Side-chain substitutions in a nanobody against a bacterial lipoprotein

The target is a lipoprotein from Gammaproteobacteria, or possibly one domain of it: MKKLLAVCVIGLASFLSGCGDDGIYGSYVNKQYGVKLDVQKDVIKFRDSVFTVKEWDESKKPVYIARTQNKDLGSWTFKIEKVKQGVVYQGAVFEKD

The starting nanobody, numbered sequentially along its chain, is: QVQLVETGGGLVQPGGSLRLSCAASGFTFSNYDFGWARQVPGKGLEWVSYIADDGQSLYQSSVKGRFTISRDNAKSTVYLQMNSLKPEDTAVYYCARGLPGFPSFYILSDYDYWGQGTQVTVSS

Folding the sequences together gives this model.
């Protein structure tokens, strides 16, 4: 259990730019390791792997859960938390690119 | 200070079982993913299995259904239950810690610390 960072609870609605939940789709980069995370409706790209999204569960915002499949690796569930500067995945911050 | 120590290897007949243990110390165990890899005689190092911090697991196709990776966060230990062993499973087995912040999967360069290994020999 890599701890998700304590979520900064932004009580404002998503109509404010740069604060609140403006969706999960985007390109993100972890600056510490130079690793990209590309999140799209139908595809998540991470490292050298492409994961086809079968289902999004958005009921636990700001955490977005994607059930995915990859042709070589099989099924994998991504749990990604939206934060002000980007997303948190597996305890690491990926800033919006 | 980071240490991974494998135990549980040995000699076993084909069809037998072994359980490998990987005792971890020097870091907060529950924050990391882990994997097993093996050095088969005459081949390079190959990935065997991976377990994420949430318990999701992946396996190399040749061991699926026979091997089970697991973790016990309270004991800071990773396990590999190896059933229905074959002579081709003969190898030195290594436990490895994944890089912080992402799944290492089958990518061996995404593991930053490795144990000393334990020999598994499957032979009549």
């Amino acid at each position: 259990m890599k701890k998700l960072l304590a979520v900064c609870v932004i009580g404002l609605a998503s109509f404010l730019s740069g604060c609140g939940d403006d969706g999960i789709y985007g390109s993100y980069v972890n600056k510490q390791y130079g690793v990209k995370l590309d999140v799209q409706k139908d595809v998540i790209k991470f490292r050298d792997s492409v994961f086809t999204v079968k289902e999004w569960d958005e009921s636990k915002k700001p955490v977005y859960i994607a059930r995915t499949q990859n042709k070589d690796l099989g099924s994998w569930t991504f749990k990604i938390e939206k934060v002000k500067q980007g997303v948190v995945y597996q305890g690491a911050v990926f800033e919006k690119d | 200070q980071v240490q991974l120590v494998e135990t549980g290897g040995g000699l076993v007949q084909p069809g037998g079982s072994l359980r490998l243990s990987c005792a971890a110390s020097g870091f907060t165990f529950s924050n990391y993913d882990f994997g097993w890899a093996r050095q088969v005689p005459g081949k390079g190092l190959e990935w065997v299995s991976y377990i994420a911090d949430d318990g999701q697991s992946l396996y190399q196709s040749s061991v699926k259904g026979r091997f089970t990776i697991s973790r016990d966060n309270a004991k800071s230990t990773v396990y590999l239950q190896m059933n229905s062993l074959k002579p081709e499973d003969t190898a030195v087995y290594y436990c490895a810690r994944g890089l912080p912040g992402f799944p290492s999967f089958y990518i061996l360069s995404d593991y930053d610390y490795w144990g000393q290994g334990t020999q598994v020999t499957v032979s009549s």

All structures and effects on binding described here are computed estimates that have not been tested by experiment.

The first mutant, Asp110Glu, is predicted to match the starting nanobody, which remains the working design. Asp110, in the binder's CDR3, forms a salt bridge with target Arg47. Glutamate keeps that bridge and also rests its longer chain against the arginine, but the added contact brings no evident benefit.

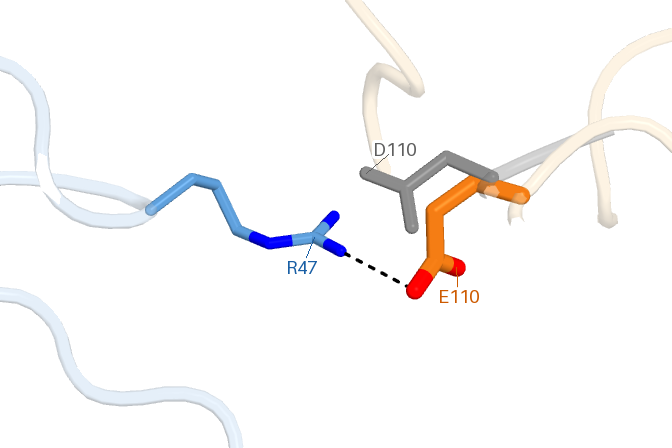
Asp110Glu is shown beside target Arg47, with the old side chain in gray, the new one in orange and the target in blue. These views use one predicted model apiece and draw its polar contacts as dashes; the discussion ignores those that don't recur across predictions.

In the Asp54Arg mutant, predicted recognition of the target is poorer. Asp54 in CDR2 pairs with target Lys79, and arginine replaces that attraction with two like charges, a likely cause of the decline. The mutant cannot be placed reliably on the target, so its own contacts are unknown.

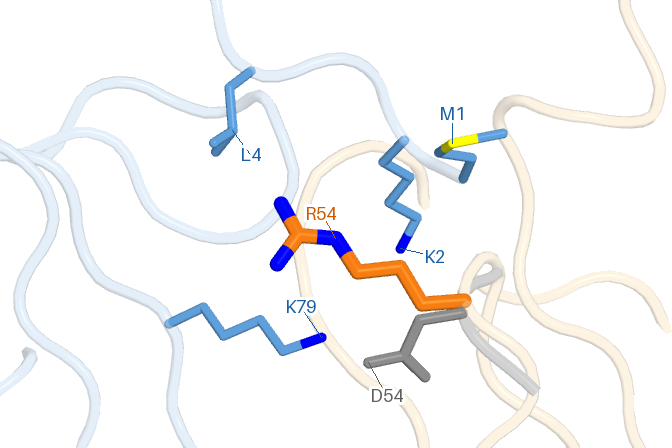
Asp54Arg is overlaid on the earlier design's pose, with target Met1, Lys2, Leu4 and Lys79.

With Asn31Asp/Asp53Ser, the binder is expected to perform like the working design, which stays unchanged. Asn31 in CDR1 only grazes target Met1 and Lys2, and aspartate finds no lasting partner. In CDR2, Asp53 brushes target Lys2 and Gln90, while serine brushes only the latter. Binder Pro103 gains a backbone hydrogen bond to target Arg47, without apparent advantage.

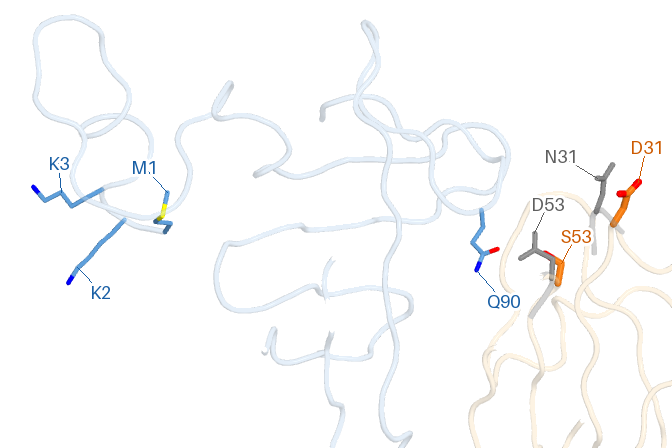
Asn31Asp/Asp53Ser is shown with target Met1, Lys2, Lys3 and Gln90.

Set against the working design, Asn31Met is predicted to draw level. Methionine gives up the faint contact with target Met1 and Lys2 and settles against nothing else. This CDR1 position seems too peripheral for a hydrophobic side chain to help, and asparagine stays.

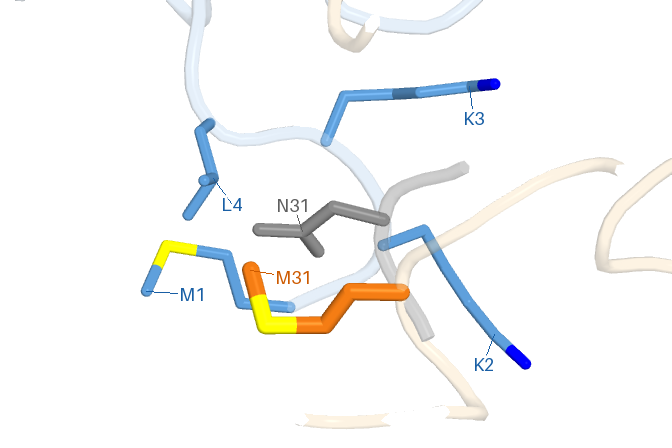
Asn31Met is shown with target Met1, Lys2, Lys3 and Leu4.

In the Ala52Thr/Tyr106Phe mutant, modelled recognition is weaker. Ala52 in CDR2 lies against target Trp76, and Tyr106 in CDR3 against target Leu73, but the mutant has no dependable binding geometry. Branched threonine may crowd the tryptophan, or the tyrosine hydroxyl may be missed; the two effects cannot be separated.

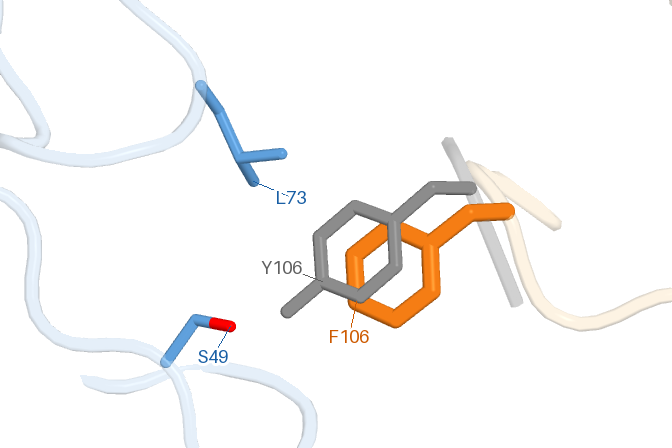
Tyr106Phe is shown with target Ser49 and Leu73.

With Leu58Phe, the binder is predicted to underperform the working design. Leu58 in CDR2 nestles against target Leu73 and Trp76. Phenylalanine is also hydrophobic, but its larger, rigid ring may not fit the same space. That remains an inference, since the mutant's placement is uncertain, and leucine is retained.

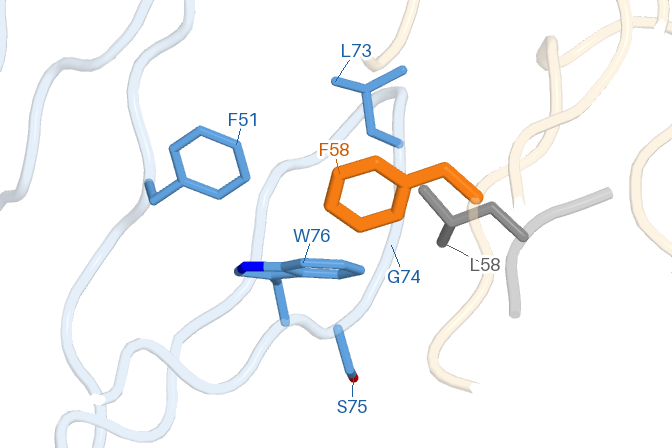
Leu58Phe is shown with target Phe51, Leu73, Gly74, Ser75 and Trp76.

Gly101Asn stands above the working design in predicted binding. Glycine at this CDR3 position only skims target Lys2, Tyr89, Gln90 and Ala92, whereas asparagine sits against target Gly91. A target glycine leaves its backbone accessible, and a modest polar side chain plausibly fills the space beside it. This mutant becomes the working design.

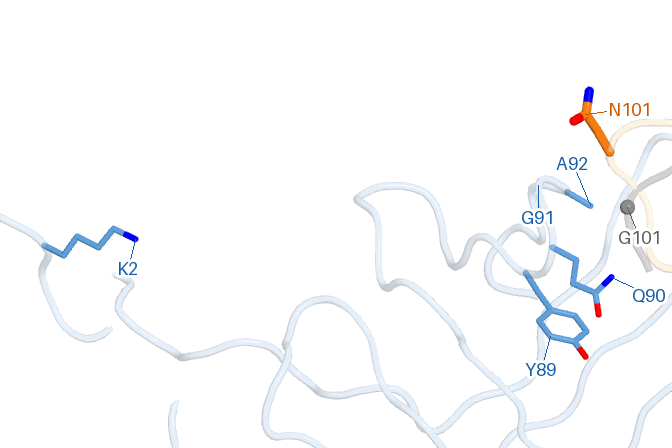
Gly101Asn is shown with target Lys2, Tyr89, Gln90, Gly91 and Ala92.

In the Ile107Val mutant, predicted recognition is better. Both side chains lean on target Arg47 from CDR3, so the contacts do not explain the gain. Valine, shorter by a carbon, may simply be easier to accommodate. It joins Asn101 in the working design.

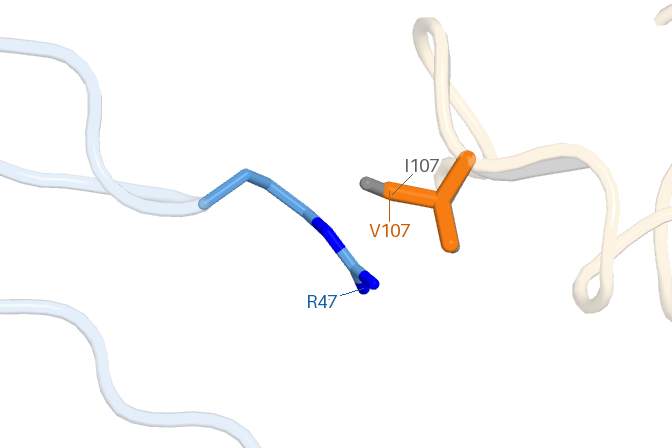
Ile107Val is shown beside target Arg47.

With Phe102Met, the binder is expected to do about as well as the working design. Phe102 in CDR3 now touches target Asn30, Tyr33, Val35, Arg47 and Ala92. Methionine keeps the first three and reaches target Phe94, suggesting that a flexible hydrophobic chain can stand in for the ring. Elsewhere, binder Phe105 gains contact with target Arg47, while binder Asp33 and Tyr50 lose their hydrogen bonds to target Gln90. Phenylalanine stays.

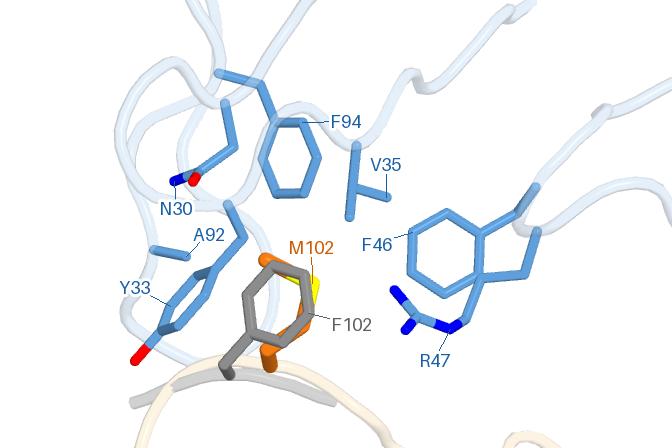
Phe102Met is shown with target Asn30, Tyr33, Val35, Phe46, Arg47, Ala92 and Phe94.

Phe102Arg/Tyr106Phe falls far below the working design in predicted binding, and no trustworthy arrangement of the complex emerges. Arginine would bring a charge into the largely nonpolar patch around target Tyr33, Val35 and Ala92. Binder Tyr106 by now hydrogen-bonds to target Ser49 and the backbone of target Arg47, and phenylalanine has no hydroxyl to offer them. Either change could be costly.

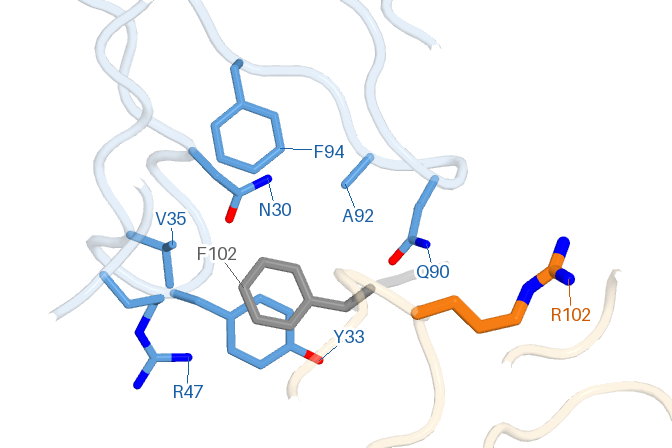
Phe102Arg is shown with target Asn30, Tyr33, Val35, Arg47, Gln90, Ala92 and Phe94.

In the Asn31Asp/Phe105Gly mutant, computed recognition improves. Binder position 31 has no persistent contact before or after. Phe105 in CDR3 lies against target Phe46, Phe51 and Trp76, and glycine surrenders all of this, while binder Tyr106 gains a hydrogen bond to the backbone of target Phe46. A smaller, more flexible neighbor may let the tyrosine seat better, although neither substitution is tested alone. Both enter the working design.

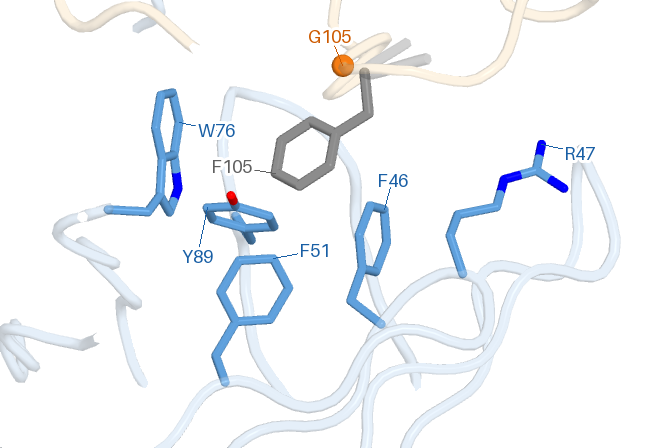
Phe105Gly is shown with target Phe46, Arg47, Phe51, Trp76 and Tyr89.

With Tyr106Gly/Asp110Glu, the binder is predicted to perform far worse than the working design. Tyr106 hydrogen-bonds to target Ser49 and the target backbone at Phe46 and Arg47, and presses against target Arg47, Ser49 and Leu73. Glycine keeps none of this, and a new hydrogen bond from binder Lys64 to the backbone of target Leu73 does not compensate. Glu110 preserves the salt bridge to target Arg47 and was neutral alone in the starting design, so the missing tyrosine is the likelier cause.

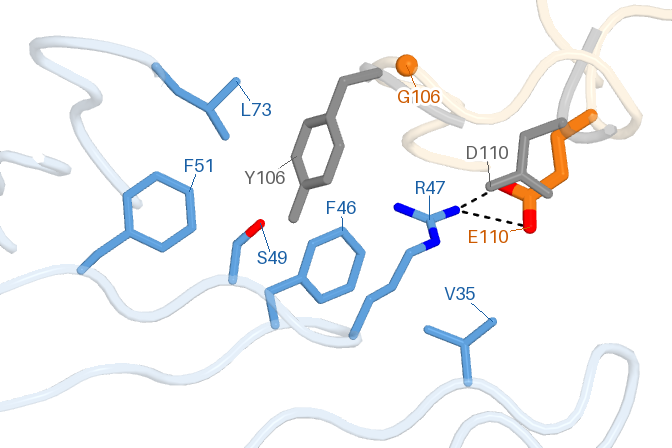
Tyr106Gly/Asp110Glu is shown with target Val35, Phe46, Arg47, Ser49, Phe51 and Leu73.

Pro103Lys trails the working design by a wide predicted margin. The CDR3 proline fits against target Phe46, Tyr89 and Gln90, whereas lysine makes only a backbone hydrogen bond with Gln90. Binder Asp33 and Tyr50 lose their bonds to that glutamine, and binder Leu99 leaves target Tyr33. New contacts from binder Tyr59, Ser104 and Tyr106 do not make up the difference. Proline probably both suits the aromatic surface and holds the loop in shape.

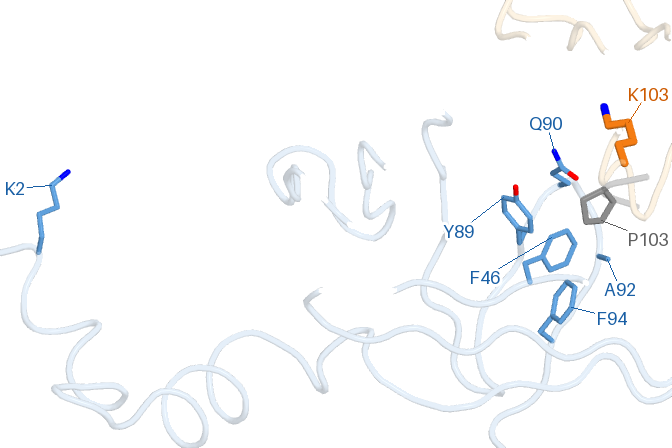
Pro103Lys is shown with target Lys2, Phe46, Tyr89, Gln90, Ala92 and Phe94.

In the Pro103Leu/Val107Asp mutant, predicted recognition is much poorer. Leucine, like lysine, trades the proline's packing for a backbone hydrogen bond with target Gln90, and the same contacts of binder Asp33, Tyr50 and Leu99 disappear. Asp107 replaces packing with a salt bridge to target Arg47, and binder Phe102 reaches target Phe94. The repeated losses suggest that hydrophobicity alone cannot replace proline, though the aspartate may share the blame.

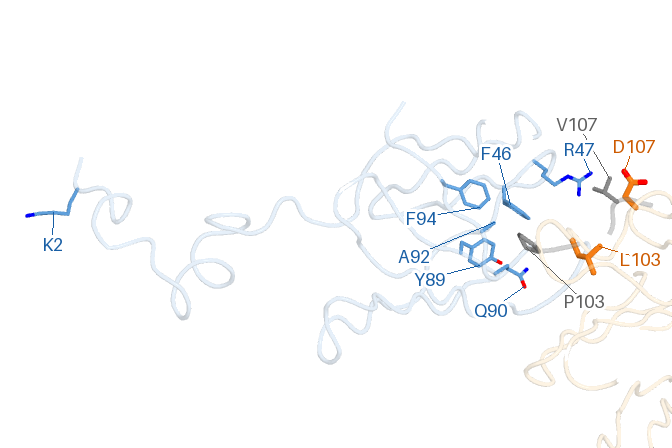
Pro103Leu/Val107Asp is shown with target Lys2, Phe46, Arg47, Tyr89, Gln90, Ala92 and Phe94.

With Val107Glu, the binder is expected to underperform the working design. Glutamate forms a salt bridge with target Arg47 where valine lay against it, and the surrounding contacts shift. Binder Phe102, Pro103 and Ser104 gain contacts, but binder Asp33, Asn101 and Phe102 part from target Gln90, Gly91 and Asn30, respectively. Since binder Asp110 already pairs with the arginine, a second acid may add little while disturbing the loop.

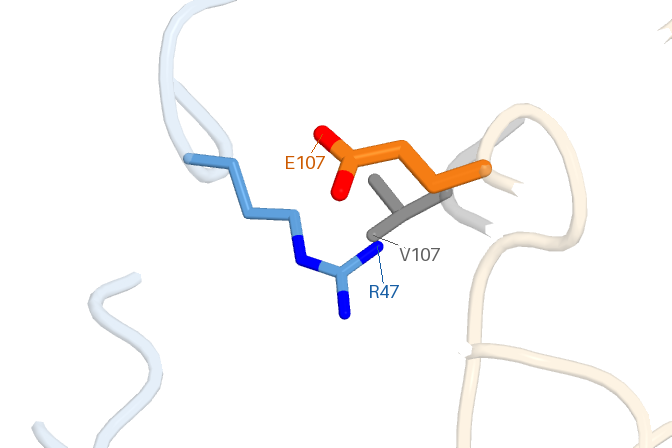
Val107Glu is shown beside target Arg47.

Tyr59Val is on a par with the working design in predicted binding and is not adopted. Tyrosine and valine at this CDR2 position both make only glancing contact with target Asp72 and Leu73, so the ring appears to contribute little to the interface.

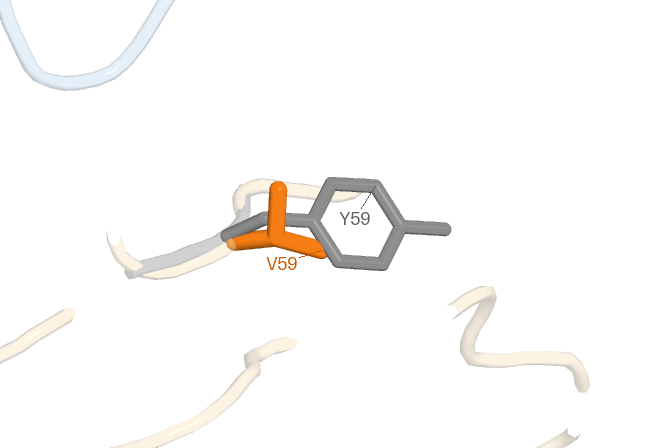
Tyr59Val is shown with no target residue near enough to be drawn.

In the Leu99Ile mutant, modelled recognition is intact. Either isomer rests on target Tyr33 from CDR3, which suggests some latitude in aliphatic shape. Binder Tyr106 loses its hydrogen bonds to the target backbone at Phe46 and Arg47 without a clear penalty, so those bonds alone probably do not account for its value. Leucine is kept.

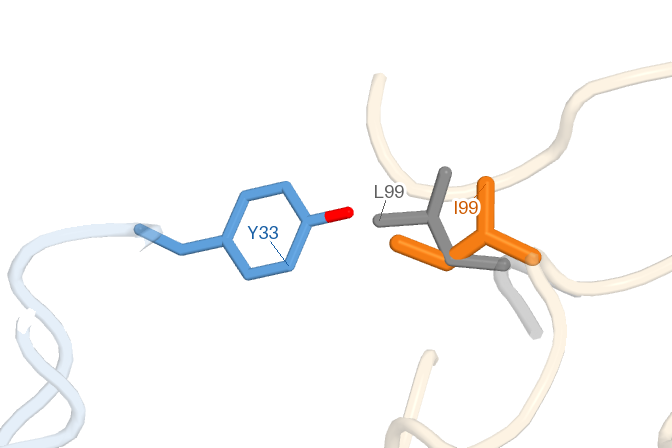
Leu99Ile is shown beside target Tyr33.

With Ser109Tyr, the binder is predicted to fall short of the working design. Ser109 in CDR3 lightly touches target Arg47, whereas tyrosine finds no stable partner; binder Lys64 meanwhile gains a hydrogen bond to the backbone of target Asp72. These contacts leave the decline unexplained, and serine stays.

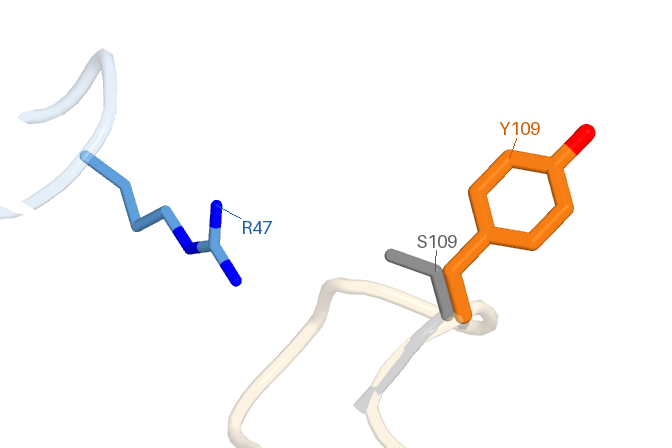
Ser109Tyr is shown with target Arg47.

The best design overall carries Asn31Asp/Gly101Asn/Phe105Gly/Ile107Val. It is predicted to bind far better than the starting nanobody, and its interface is modelled with confidence. Its sequence is: QVQLVETGGGLVQPGGSLRLSCAASGFTFSDYDFGWARQVPGKGLEWVSYIADDGQSLYQSSVKGRFTISRDNAKSTVYLQMNSLKPEDTAVYYCARGLPNFPSGYVLSDYDYWGQGTQVTVSS

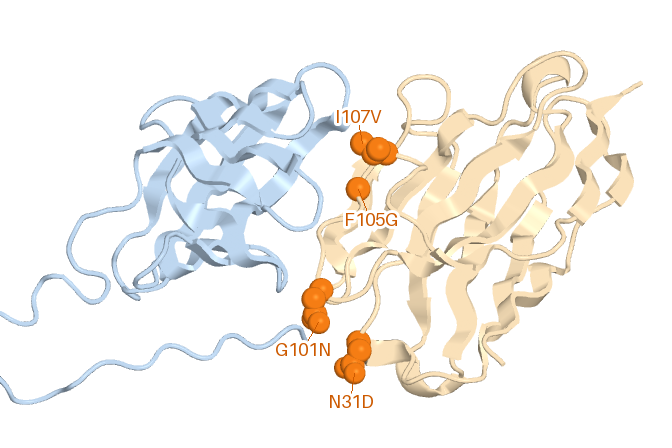
The final complex is shown with the target in pale blue, the binder in pale orange and the side chains that differ from the start as orange spheres.

The predictions favor a binder whose CDR3 combines nonpolar packing with a few well-placed polar groups. Proline is preferred at 103, against target Phe46, Tyr89 and Gln90. Position 102 suits phenylalanine or methionine beside target Tyr33 and Val35, and 99 accepts leucine or isoleucine. Tyrosine at 106 supplies both packing and hydrogen bonds around target Ser49 and Leu73, although the evidence for it comes from double mutants. Asparagine is favored over glycine at 101, and glycine over phenylalanine at 105, at least alongside binder Asp31. Target Arg47 is best served by a small hydrophobic valine at 107 and an acid, aspartate or glutamate, at 110.

CDR2 provides the other main surface in the models. Binder Tyr50, Ala52, Gln56 and Leu58 gather around target Trp76, Leu58 and framework Trp47 meet target Leu73, and binder Asp54 pairs with target Lys79. Binder Asp33 and Tyr50 hydrogen-bond to target Gln90, while binder positions 31, 53 and 59 appear tolerant of change.

The predictions argue against arginine at 54, aromatic bulk at 58 or 109, an acid at 107 and loss of the proline at 103, and probably against a charge at 102 or removal of the tyrosine at 106. On this target, a new salt bridge or a larger side chain is no assurance of better predicted binding, and the fit of the whole loop appears to matter more.